Mutations in a minibinder against a DnaA C-terminal domain-containing protein

Target sequence: MKGNIFEAYANAVAKQFHLELDDIFNKNKRRDLVDARQMLYYLCMERPIRVSYIQRFMSEHGCEVFHSTIIHGYKKAKKMVEEDEDYKAIVNTIELQNLKV

Starting binder sequence: SMREEVVDIINDAIFVAEEVKKDDPTVSDEDIRILRRLLEKAKRGEATLSDLRELQRVVDELAKHFKDLFSAIRHDLREIIKAAQ

Computed backbone of the complex, before any changes:
Amino acid sequence: MKGNIFEAYANAVAKQFHLELDDIFNKNKRRDLVDARQMLYYLCMERPIRVSYIQRFMSEHGCEVFHSTIIHGYKKAKKMVEEDEDYKAIVNTIELQNLKV
Amino acid sequence: SMREEVVDIINDAIFVAEEVKKDDPTVSDEDIRILRRLLEKAKRGEATLSDLRELQRVVDELAKHFKDLFSAIRHDLREIIKAAQ
């Protein structure tokens, strides 16, 4: 169940950020990929899904990330969602789409 | 297994607490010491319901100050305690 939620958020984030799903799991330091992964961490932790689960799901996609990276990414994305209207709109769109999952 | 989930919950609590402690003295070294002691008991399969309730008190207190970061930990621990009663 948590894995299904993670997958739904990963696909929704990829769509909103105009990325292929596999790009999210490429450990590339491109700003848009970092931003997308941080949004994914935010959405999962708000549901709530614990950091160890998020790390495990990322690992299952071939993307090894530290716990601290996930926690830091959550904090950055949370701040952006609070301060940036574009981020707020993205979250609202994704959450409306995922109410049926 | 329940044992593995308890270990994971405590590990998550430690990782989040240590990350927060970098910027906020509300998280004390004593909080970390308690969590690490409970982790070692859980790894040995020796954690009791009383230990889980002690863990819950620590997590609940941290969640008062850092709600968003500890909400998933608090939720999952509550479910474990419900299952263990």
């Amino acid at each position: 169940m948590k894995g299904n939620i993670f997958e739904a958020y990963a696909n929704a984030v990829a769509k909103q950020f105009h990325l292929e799903l596999d790009d999210i799991f490429n450990k590339n330091k491109r700003r848009d990929l970092v931003d997308a992964r941080q949004m994914l961490y935010y959405l999962c932790m708000e549901r709530p899904i614990r950091v160890s689960y998020i790390q495990r799901f990322m690992s299952e996609h071939g993307c090894e990330v530290f716990h601290s990276t996930i926690i830091h990414g959550y904090k950055k994305a949370k701040k952006m969602v609070e301060e940036d209207e574009d981020y707020k709109a993205i979250v609202n769109t994704i959450e409306l789409q995922n109410l049926k999952v | 297994s329940m044992r593995e989930e308890v270990v994971d919950i405590i590990n998550d609590a430690i990782f989040v607490a240590e990350e927060v402690k970098k910027d906020d003295p509300t998280v004390s070294d004593e909080d970390i010491r308690i969590l690490r002691r409970l982790l070692e008991k859980a790894k040995r399969g020796e954690a009791t319901l009383s230990d889980l309730r002690e863990l819950q008190r620590v997590v609940d207190e941290l969640a008062k100050h850092f709600k968003d970061l500890f909400s998933a930990i608090r939720h999952d621990l509550r479910e474990i305690i419900k299952a263990a009663q």

The target was a chromosomal replication initiator DnaA C-terminal domain-containing protein. Its site comprised a short loop, Pro48 to Arg50, and nearby helices bearing Glu46, Ser52, Tyr53, Arg56 and the stretch from His67 to Lys78. The 85-residue binder approached this largely basic surface with helices 1 and 4. All structures and binding effects described here were computed by a model, and none was measured in an experiment.

The first step mutated binder isoleucine 9 to arginine, and predicted affinity decreased sharply. Ile9, in helix 1, had rested against target Arg50. The variant could not be placed reliably on the target, so its contacts were unknown, but repulsion between two arginines was a plausible cause. The starting design was retained.

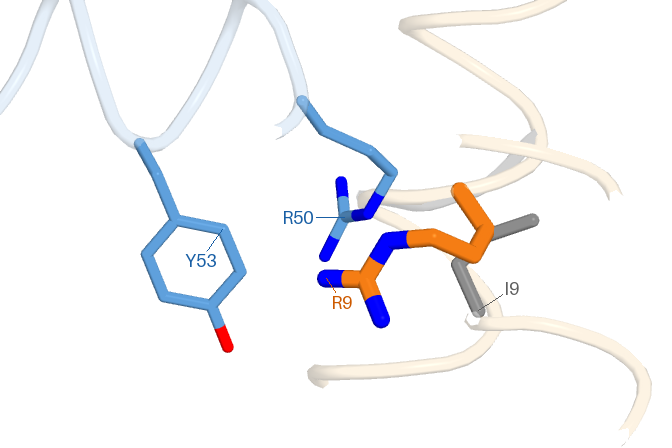
Isoleucine 9 to arginine is overlaid on the earlier pose near target Arg50 and Tyr53, with the old side chain gray, the new one orange and target residues blue. Dashes in these pictures mark polar contacts in a single prediction; a bond that most other predictions lack is treated as absent in the text.

The second step changed binder serine 71 to arginine, which increased predicted affinity. From helix 4, the serine had only grazed target Pro48. Arginine lay against that proline and reached target Glu46 to form a salt bridge, so both its length and its charge may have helped. This variant became the best design so far.

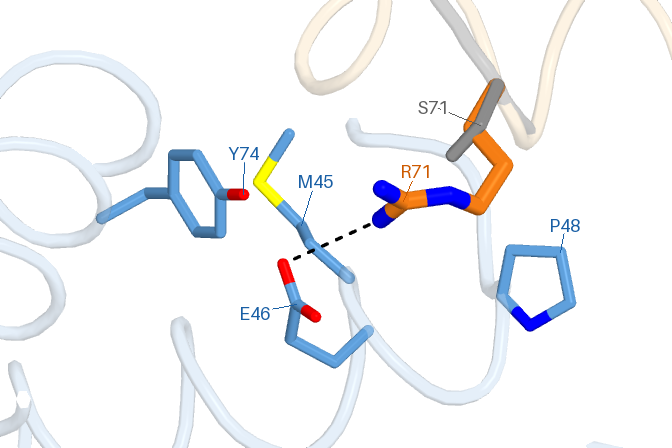
Serine 71 to arginine is shown with target Met45, Glu46, Pro48 and Tyr74.

Next came two binder mutations, phenylalanine 15 to serine and phenylalanine 66 to aspartate. Predicted affinity increased, and both were carried forward. In helix 1, Ser15 preserved the contact with target His67 and added a hydrogen bond that phenylalanine could not offer. Loop position 66 had no lasting target contact before or after. Elsewhere, binder Val16, Glu19 and Asp23 gained contacts with target Ile71, Ser68 and Lys75, respectively, while binder Asp68 left target Tyr74. The smaller serine may have let helix 1 settle closer, although neither mutation was tested alone.

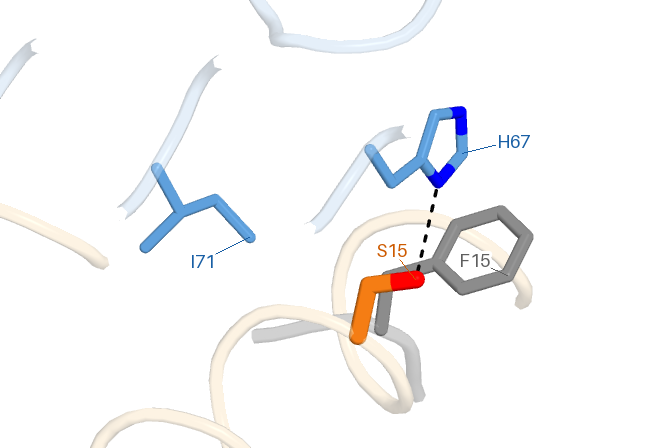
Phenylalanine 15 to serine is shown beside target His67 and Ile71.

Mutating binder glutamate 19 to phenylalanine and histidine 75 to isoleucine increased predicted affinity. Glu19, in helix 1, had touched target Ser68 and Ile71, whereas the aromatic ring lay across target Ile71, His72 and Lys75. In helix 4, Ile75 made firm contact with target Pro48, which histidine had hardly reached. Target Lys75 switched its salt bridge from binder Asp23 to Asp66, binder Arg71 lost its salt bridge, and binder Val16 loosened from target Ile71. Burial of more nonpolar surface probably outweighed those losses. The pair joined the best design so far.

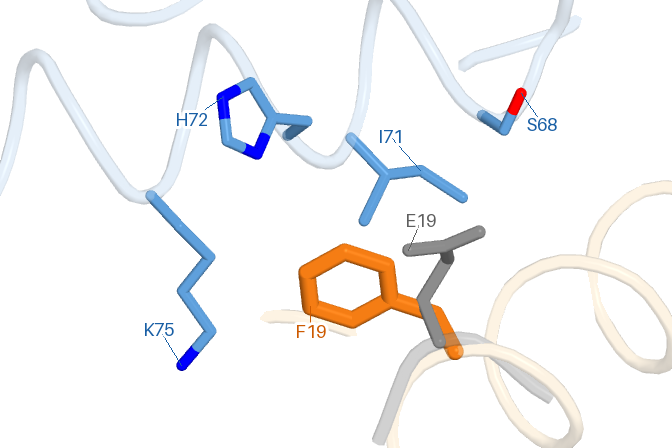
Glutamate 19 to phenylalanine is shown among target Ser68, Ile71, His72 and Lys75.

With binder serine 15 to methionine and alanine 72 to valine, predicted affinity decreased. Methionine still touched target His67, but the hydrogen bond to that histidine passed to binder Asp12, which lost contact with target Val51. In helix 4, Val72 added target Ile49 to alanine's contacts with Pro48 and Arg50. Either the missing hydroxyl or crowding at the target loop could have been responsible, and neither mutation was kept.

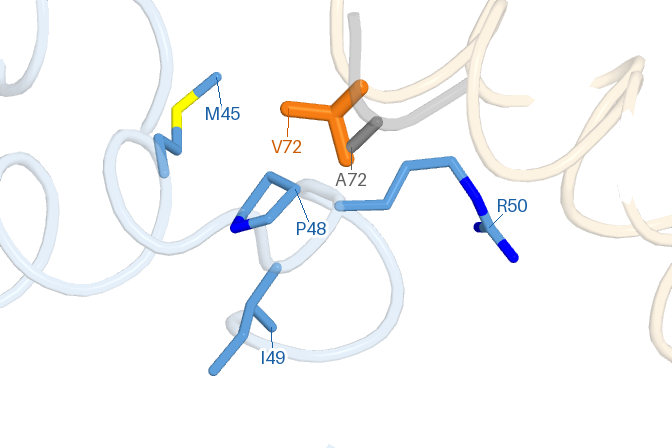
Alanine 72 to valine is shown against target Met45, Pro48, Ile49 and Arg50.

The following step, binder glutamate 5 to serine with isoleucine 9 to tryptophan, decreased predicted affinity. Glu5, in helix 1, had formed a salt bridge with target Arg50 and a hydrogen bond with Tyr53; the short, neutral serine scarcely reached either. Tryptophan maintained contact with Arg50. The lost polar contacts offered a likely explanation, though tryptophan's bulk may have contributed. The pair was dropped.

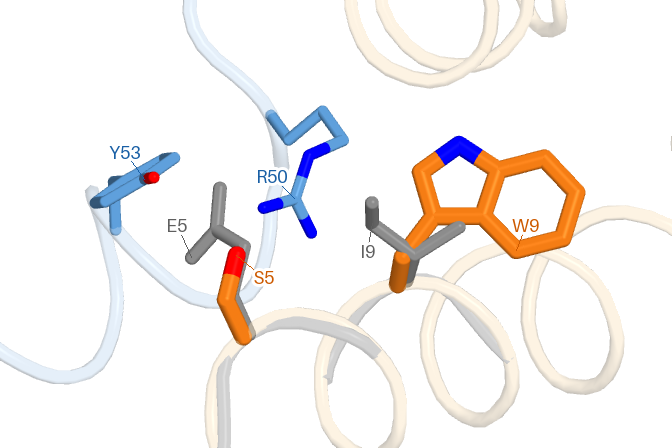
Glutamate 5 to serine and isoleucine 9 to tryptophan are shown with target Arg50 and Tyr53.

Binder aspartate 76 to lysine brought a large decrease in predicted affinity. Asp76 had paired with target Arg50 from helix 4, while lysine made only a glancing contact. Binder Glu5, Asp12 and Ile73 also lost packing against target Tyr53, Val51 and Arg50, respectively. Reversing the charge beside the arginine apparently unsettled both binder helices, and aspartate stayed.

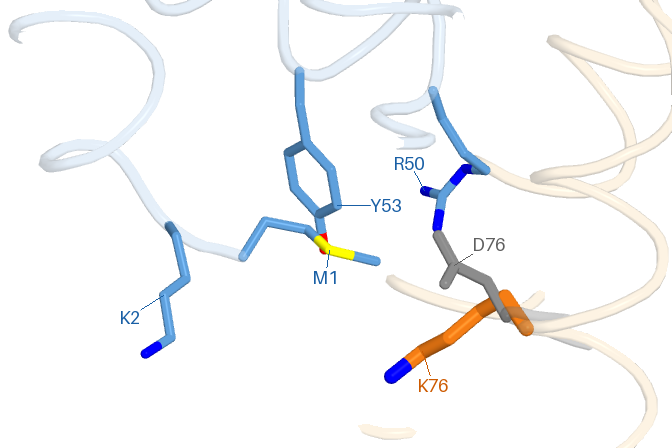
Aspartate 76 to lysine is shown near target Met1, Lys2, Arg50 and Tyr53.

Changing binder aspartate 68 to isoleucine left predicted affinity about the same. This helix 4 position exchanged a salt bridge with target Lys78 for packing against Tyr74, perhaps a trade of similar value. The mutation was not adopted.

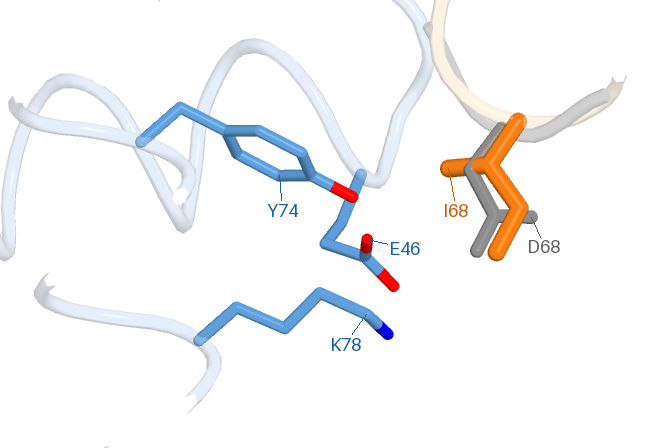
Aspartate 68 to isoleucine is shown with target Glu46, Tyr74 and Lys78.

After binder isoleucine 73 to valine, predicted affinity was essentially unchanged. Both branched side chains met target Arg50 from helix 4, suggesting that isoleucine's extra carbon mattered little. The best design so far kept isoleucine.

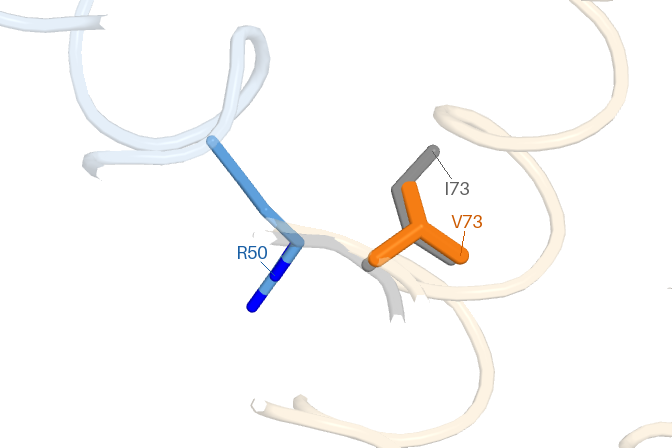
Isoleucine 73 to valine is shown beside target Arg50.

The next step combined binder valine 16 to isoleucine with arginine 71 to glutamate, and predicted affinity held steady. Ile16, in helix 1, reached target Ile71 more fully than valine had. Glu71 gave up arginine's hydrogen bond to the backbone of target Glu46 and most of its contact with Pro48, and binder Asp12 lost packing against target Arg50. The effects may have cancelled, or each may have been small. Neither mutation was retained.

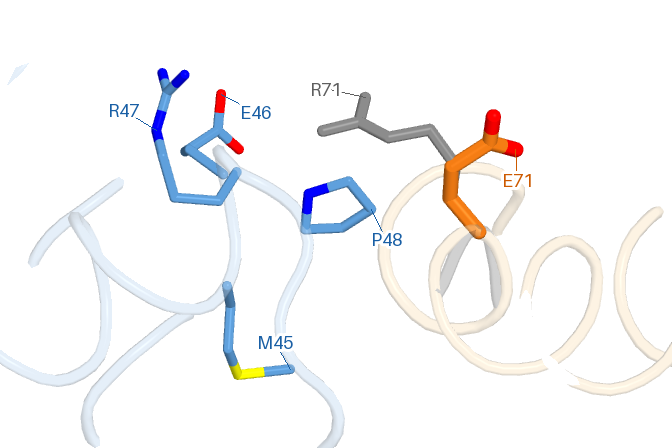
Arginine 71 to glutamate is shown with target Met45, Glu46, Arg47 and Pro48.

Binder aspartate 12 to threonine, together with aspartate 66 to glutamate, made no clear difference to predicted affinity. Thr12, in helix 1, kept contact with target Arg50 and a hydrogen bond to Ser52, but lost the Arg50 salt bridge, the Ser52 backbone bond and the Val51 contact. Binder Asp8 possibly compensated by leaving target Arg56 to bond with Arg50 and Ser52. Glu66 preserved the salt bridge to target Lys75. Both aspartates remained in the best design so far.

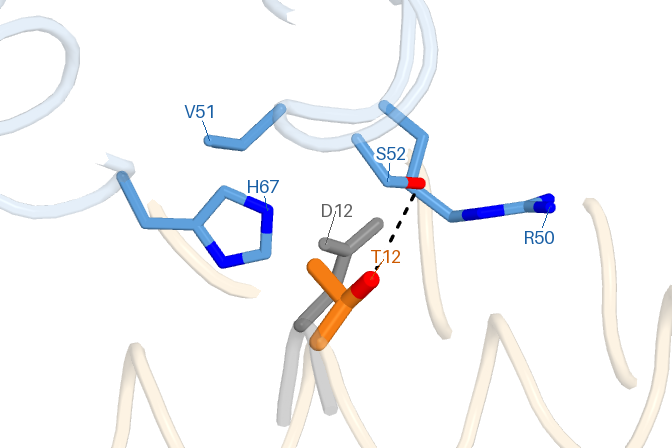
Aspartate 12 to threonine is shown among target Arg50, Val51, Ser52 and His67.

With binder aspartate 12 to leucine and aspartate 76 to glutamate, predicted affinity decreased greatly. Leucine touched target Arg50, Val51 and His67, but could supply neither the salt bridge nor the hydrogen bonds to target Ser52. Glu76 still paired with Arg50, and binder Asp8 shifted as it had with threonine. That comparison suggested a need for hydrogen bonding at position 12, although the longer acid at 76 may also have been costly. Both were discarded.

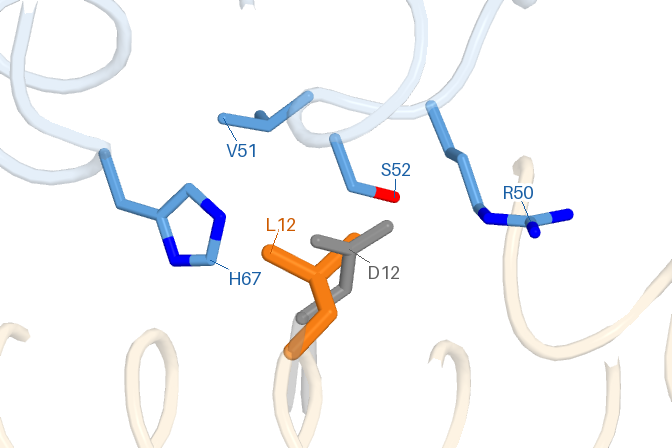
Aspartate 12 to leucine is shown among target Arg50, Val51, Ser52 and His67.

Mutating binder arginine 71 to leucine left predicted affinity roughly level. Leucine covered target Pro48 without the hydrogen bond to the Glu46 backbone, so that bond seemed dispensable. Arginine was kept.

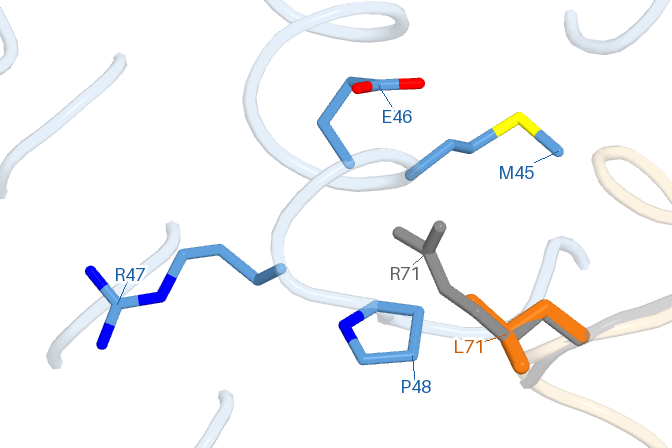
Arginine 71 to leucine is shown near target Met45, Glu46, Arg47 and Pro48.

Binder aspartate 8 to proline and aspartate 66 to serine together had little effect on predicted affinity. Their respective salt bridges to target Arg56 and Lys75 disappeared, as did the bonds from binder Glu5 to target Arg50 and Tyr53. Binder Asp68 picked up target Tyr74 and Lys75. Given these losses and proline's tendency to disrupt helices, the contacts did not fully explain the tolerance. The pair was not carried forward.

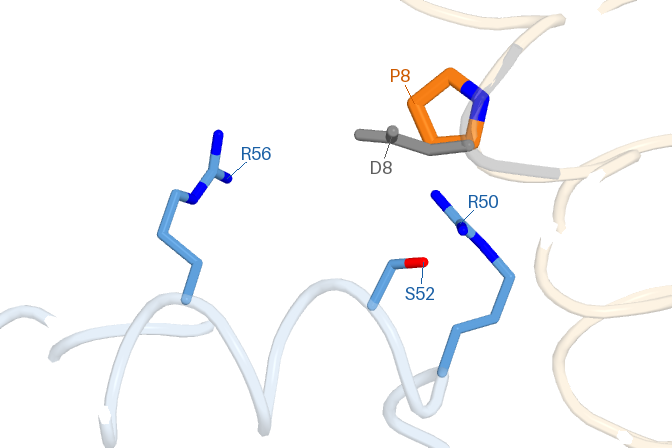
Aspartate 8 to proline is shown with target Arg50, Ser52 and Arg56.

For binder arginine 71 to proline, predicted affinity stayed about the same. Proline lost the backbone hydrogen bond and only brushed target Pro48, while binder Val16 gained contact with target Ile71 and binder Asp68 with target Tyr74 and Lys75. Arginine remained, though its earlier advantage may have faded once its salt bridge to target Glu46 was gone.

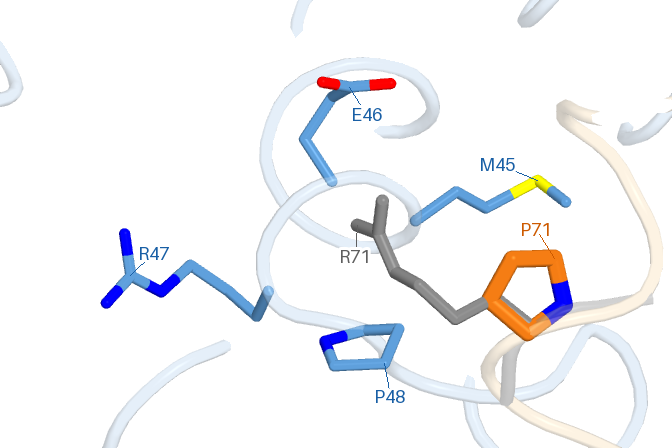
Arginine 71 to proline is shown beside target Met45, Glu46, Arg47 and Pro48.

Binder aspartate 68 to leucine produced no appreciable change in predicted affinity. Leucine lost the salt bridge to target Lys78 and only skimmed that residue and Tyr74. With so little gained in exchange, the bridge probably contributed little. Aspartate was retained.

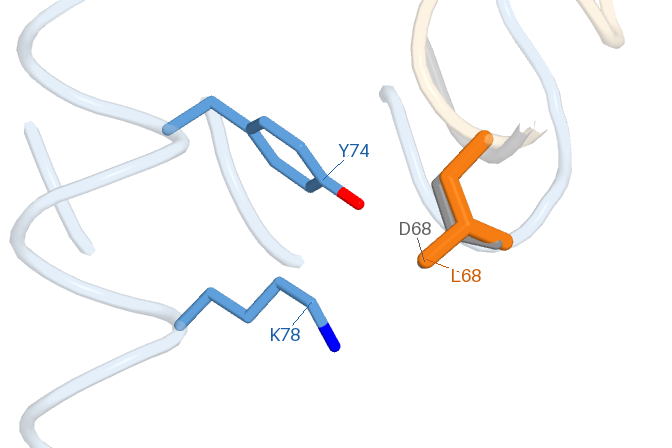
Aspartate 68 to leucine is shown with target Tyr74 and Lys78.

Changing binder alanine 72 to tryptophan decreased predicted affinity steeply. Alanine had fitted against target Pro48 and Arg50. Tryptophan kept Pro48 and donated a hydrogen bond to the backbone of target Met45, but lost Arg50, and binder Glu5, Asp12 and Ile73 lost packing too. The large ring probably wedged the surfaces apart, and it was not kept.

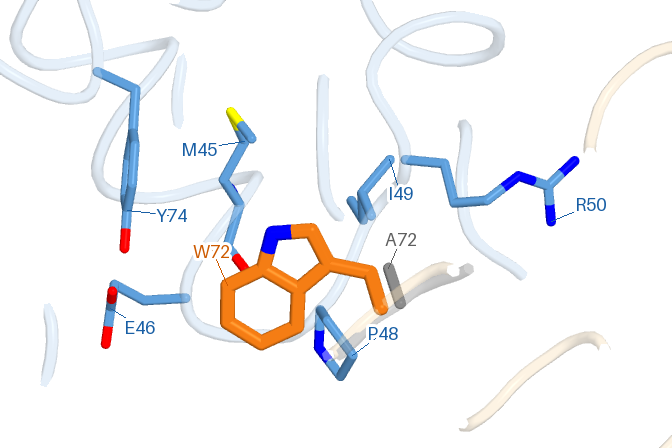
Alanine 72 to tryptophan is shown among target Met45, Glu46, Pro48, Ile49, Arg50 and Tyr74.

Binder leucine 69 to tryptophan with aspartate 76 to tyrosine caused a large decrease in predicted affinity. In helix 4, Trp69 added target Met45 to leucine's contacts with Ile71, Tyr74 and Lys75. Tyr76 touched target Lys2, Arg50 and Tyr53 but formed no salt bridge. Binder Ile73 lost its packing against Arg50, and binder Asp66 its bridge to Lys75. As with lysine at 76, removing the acid was a likely cause, though tryptophan's share was unresolved. The pair was rejected.

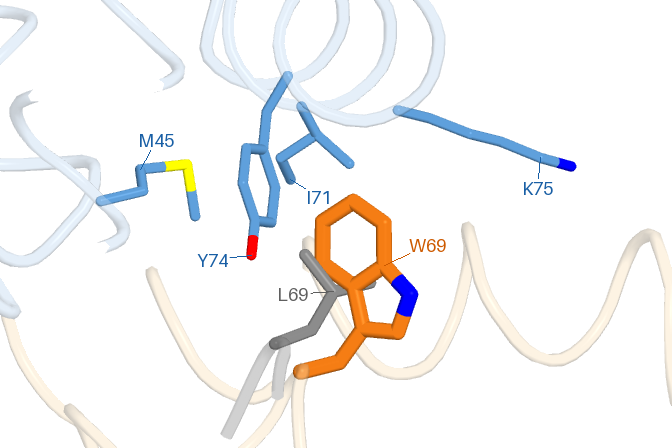
Leucine 69 to tryptophan is shown against target Met45, Ile71, Tyr74 and Lys75.

The best design overall carried serine 71 to arginine, phenylalanine 15 to serine, phenylalanine 66 to aspartate, glutamate 19 to phenylalanine and histidine 75 to isoleucine. Its predicted affinity was far higher than that of the start, and its interface was modelled with confidence.

Final binder sequence: SMREEVVDIINDAISVAEFVKKDDPTVSDEDIRILRRLLEKAKRGEATLSDLRELQRVVDELAKHDKDLFRAIRIDLREIIKAAQ

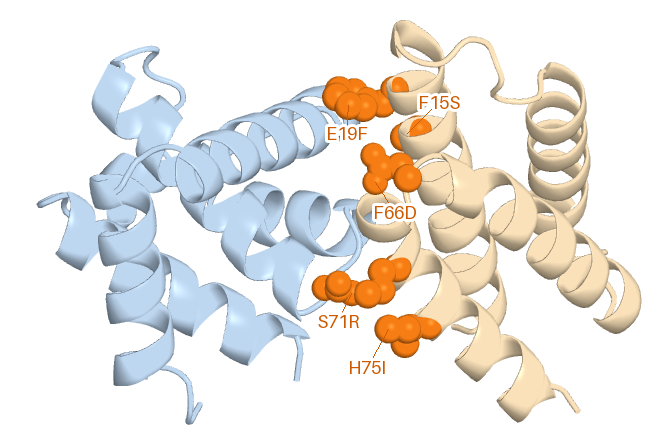
The whole complex is shown with the target pale blue, the binder pale orange and side chains that differ from the start as orange spheres.

Taken together, the predictions favored a binder that surrounded target Arg50 with acids at positions 5, 12 and 76 and modest nonpolar side chains at 9, 72 and 73. Aspartate suited 76 and alanine suited 72, while 12 appeared to need a hydrogen bond to target Ser52 more than a charge. Around this core, on the evidence of paired mutations, they favored a small polar residue at 15 facing target His67, an aromatic ring at 19 sharing target Ile71 and Lys75 with binder Leu69, a polar residue at 66, and isoleucine at 75 against target Pro48. Binder positions 68 and 71 accepted varied side chains once the rest was in place. The predictions argued against positive charge at 9 or 76, added bulk at 72, and combinations that stripped the polar contacts from 5, 12 or 76.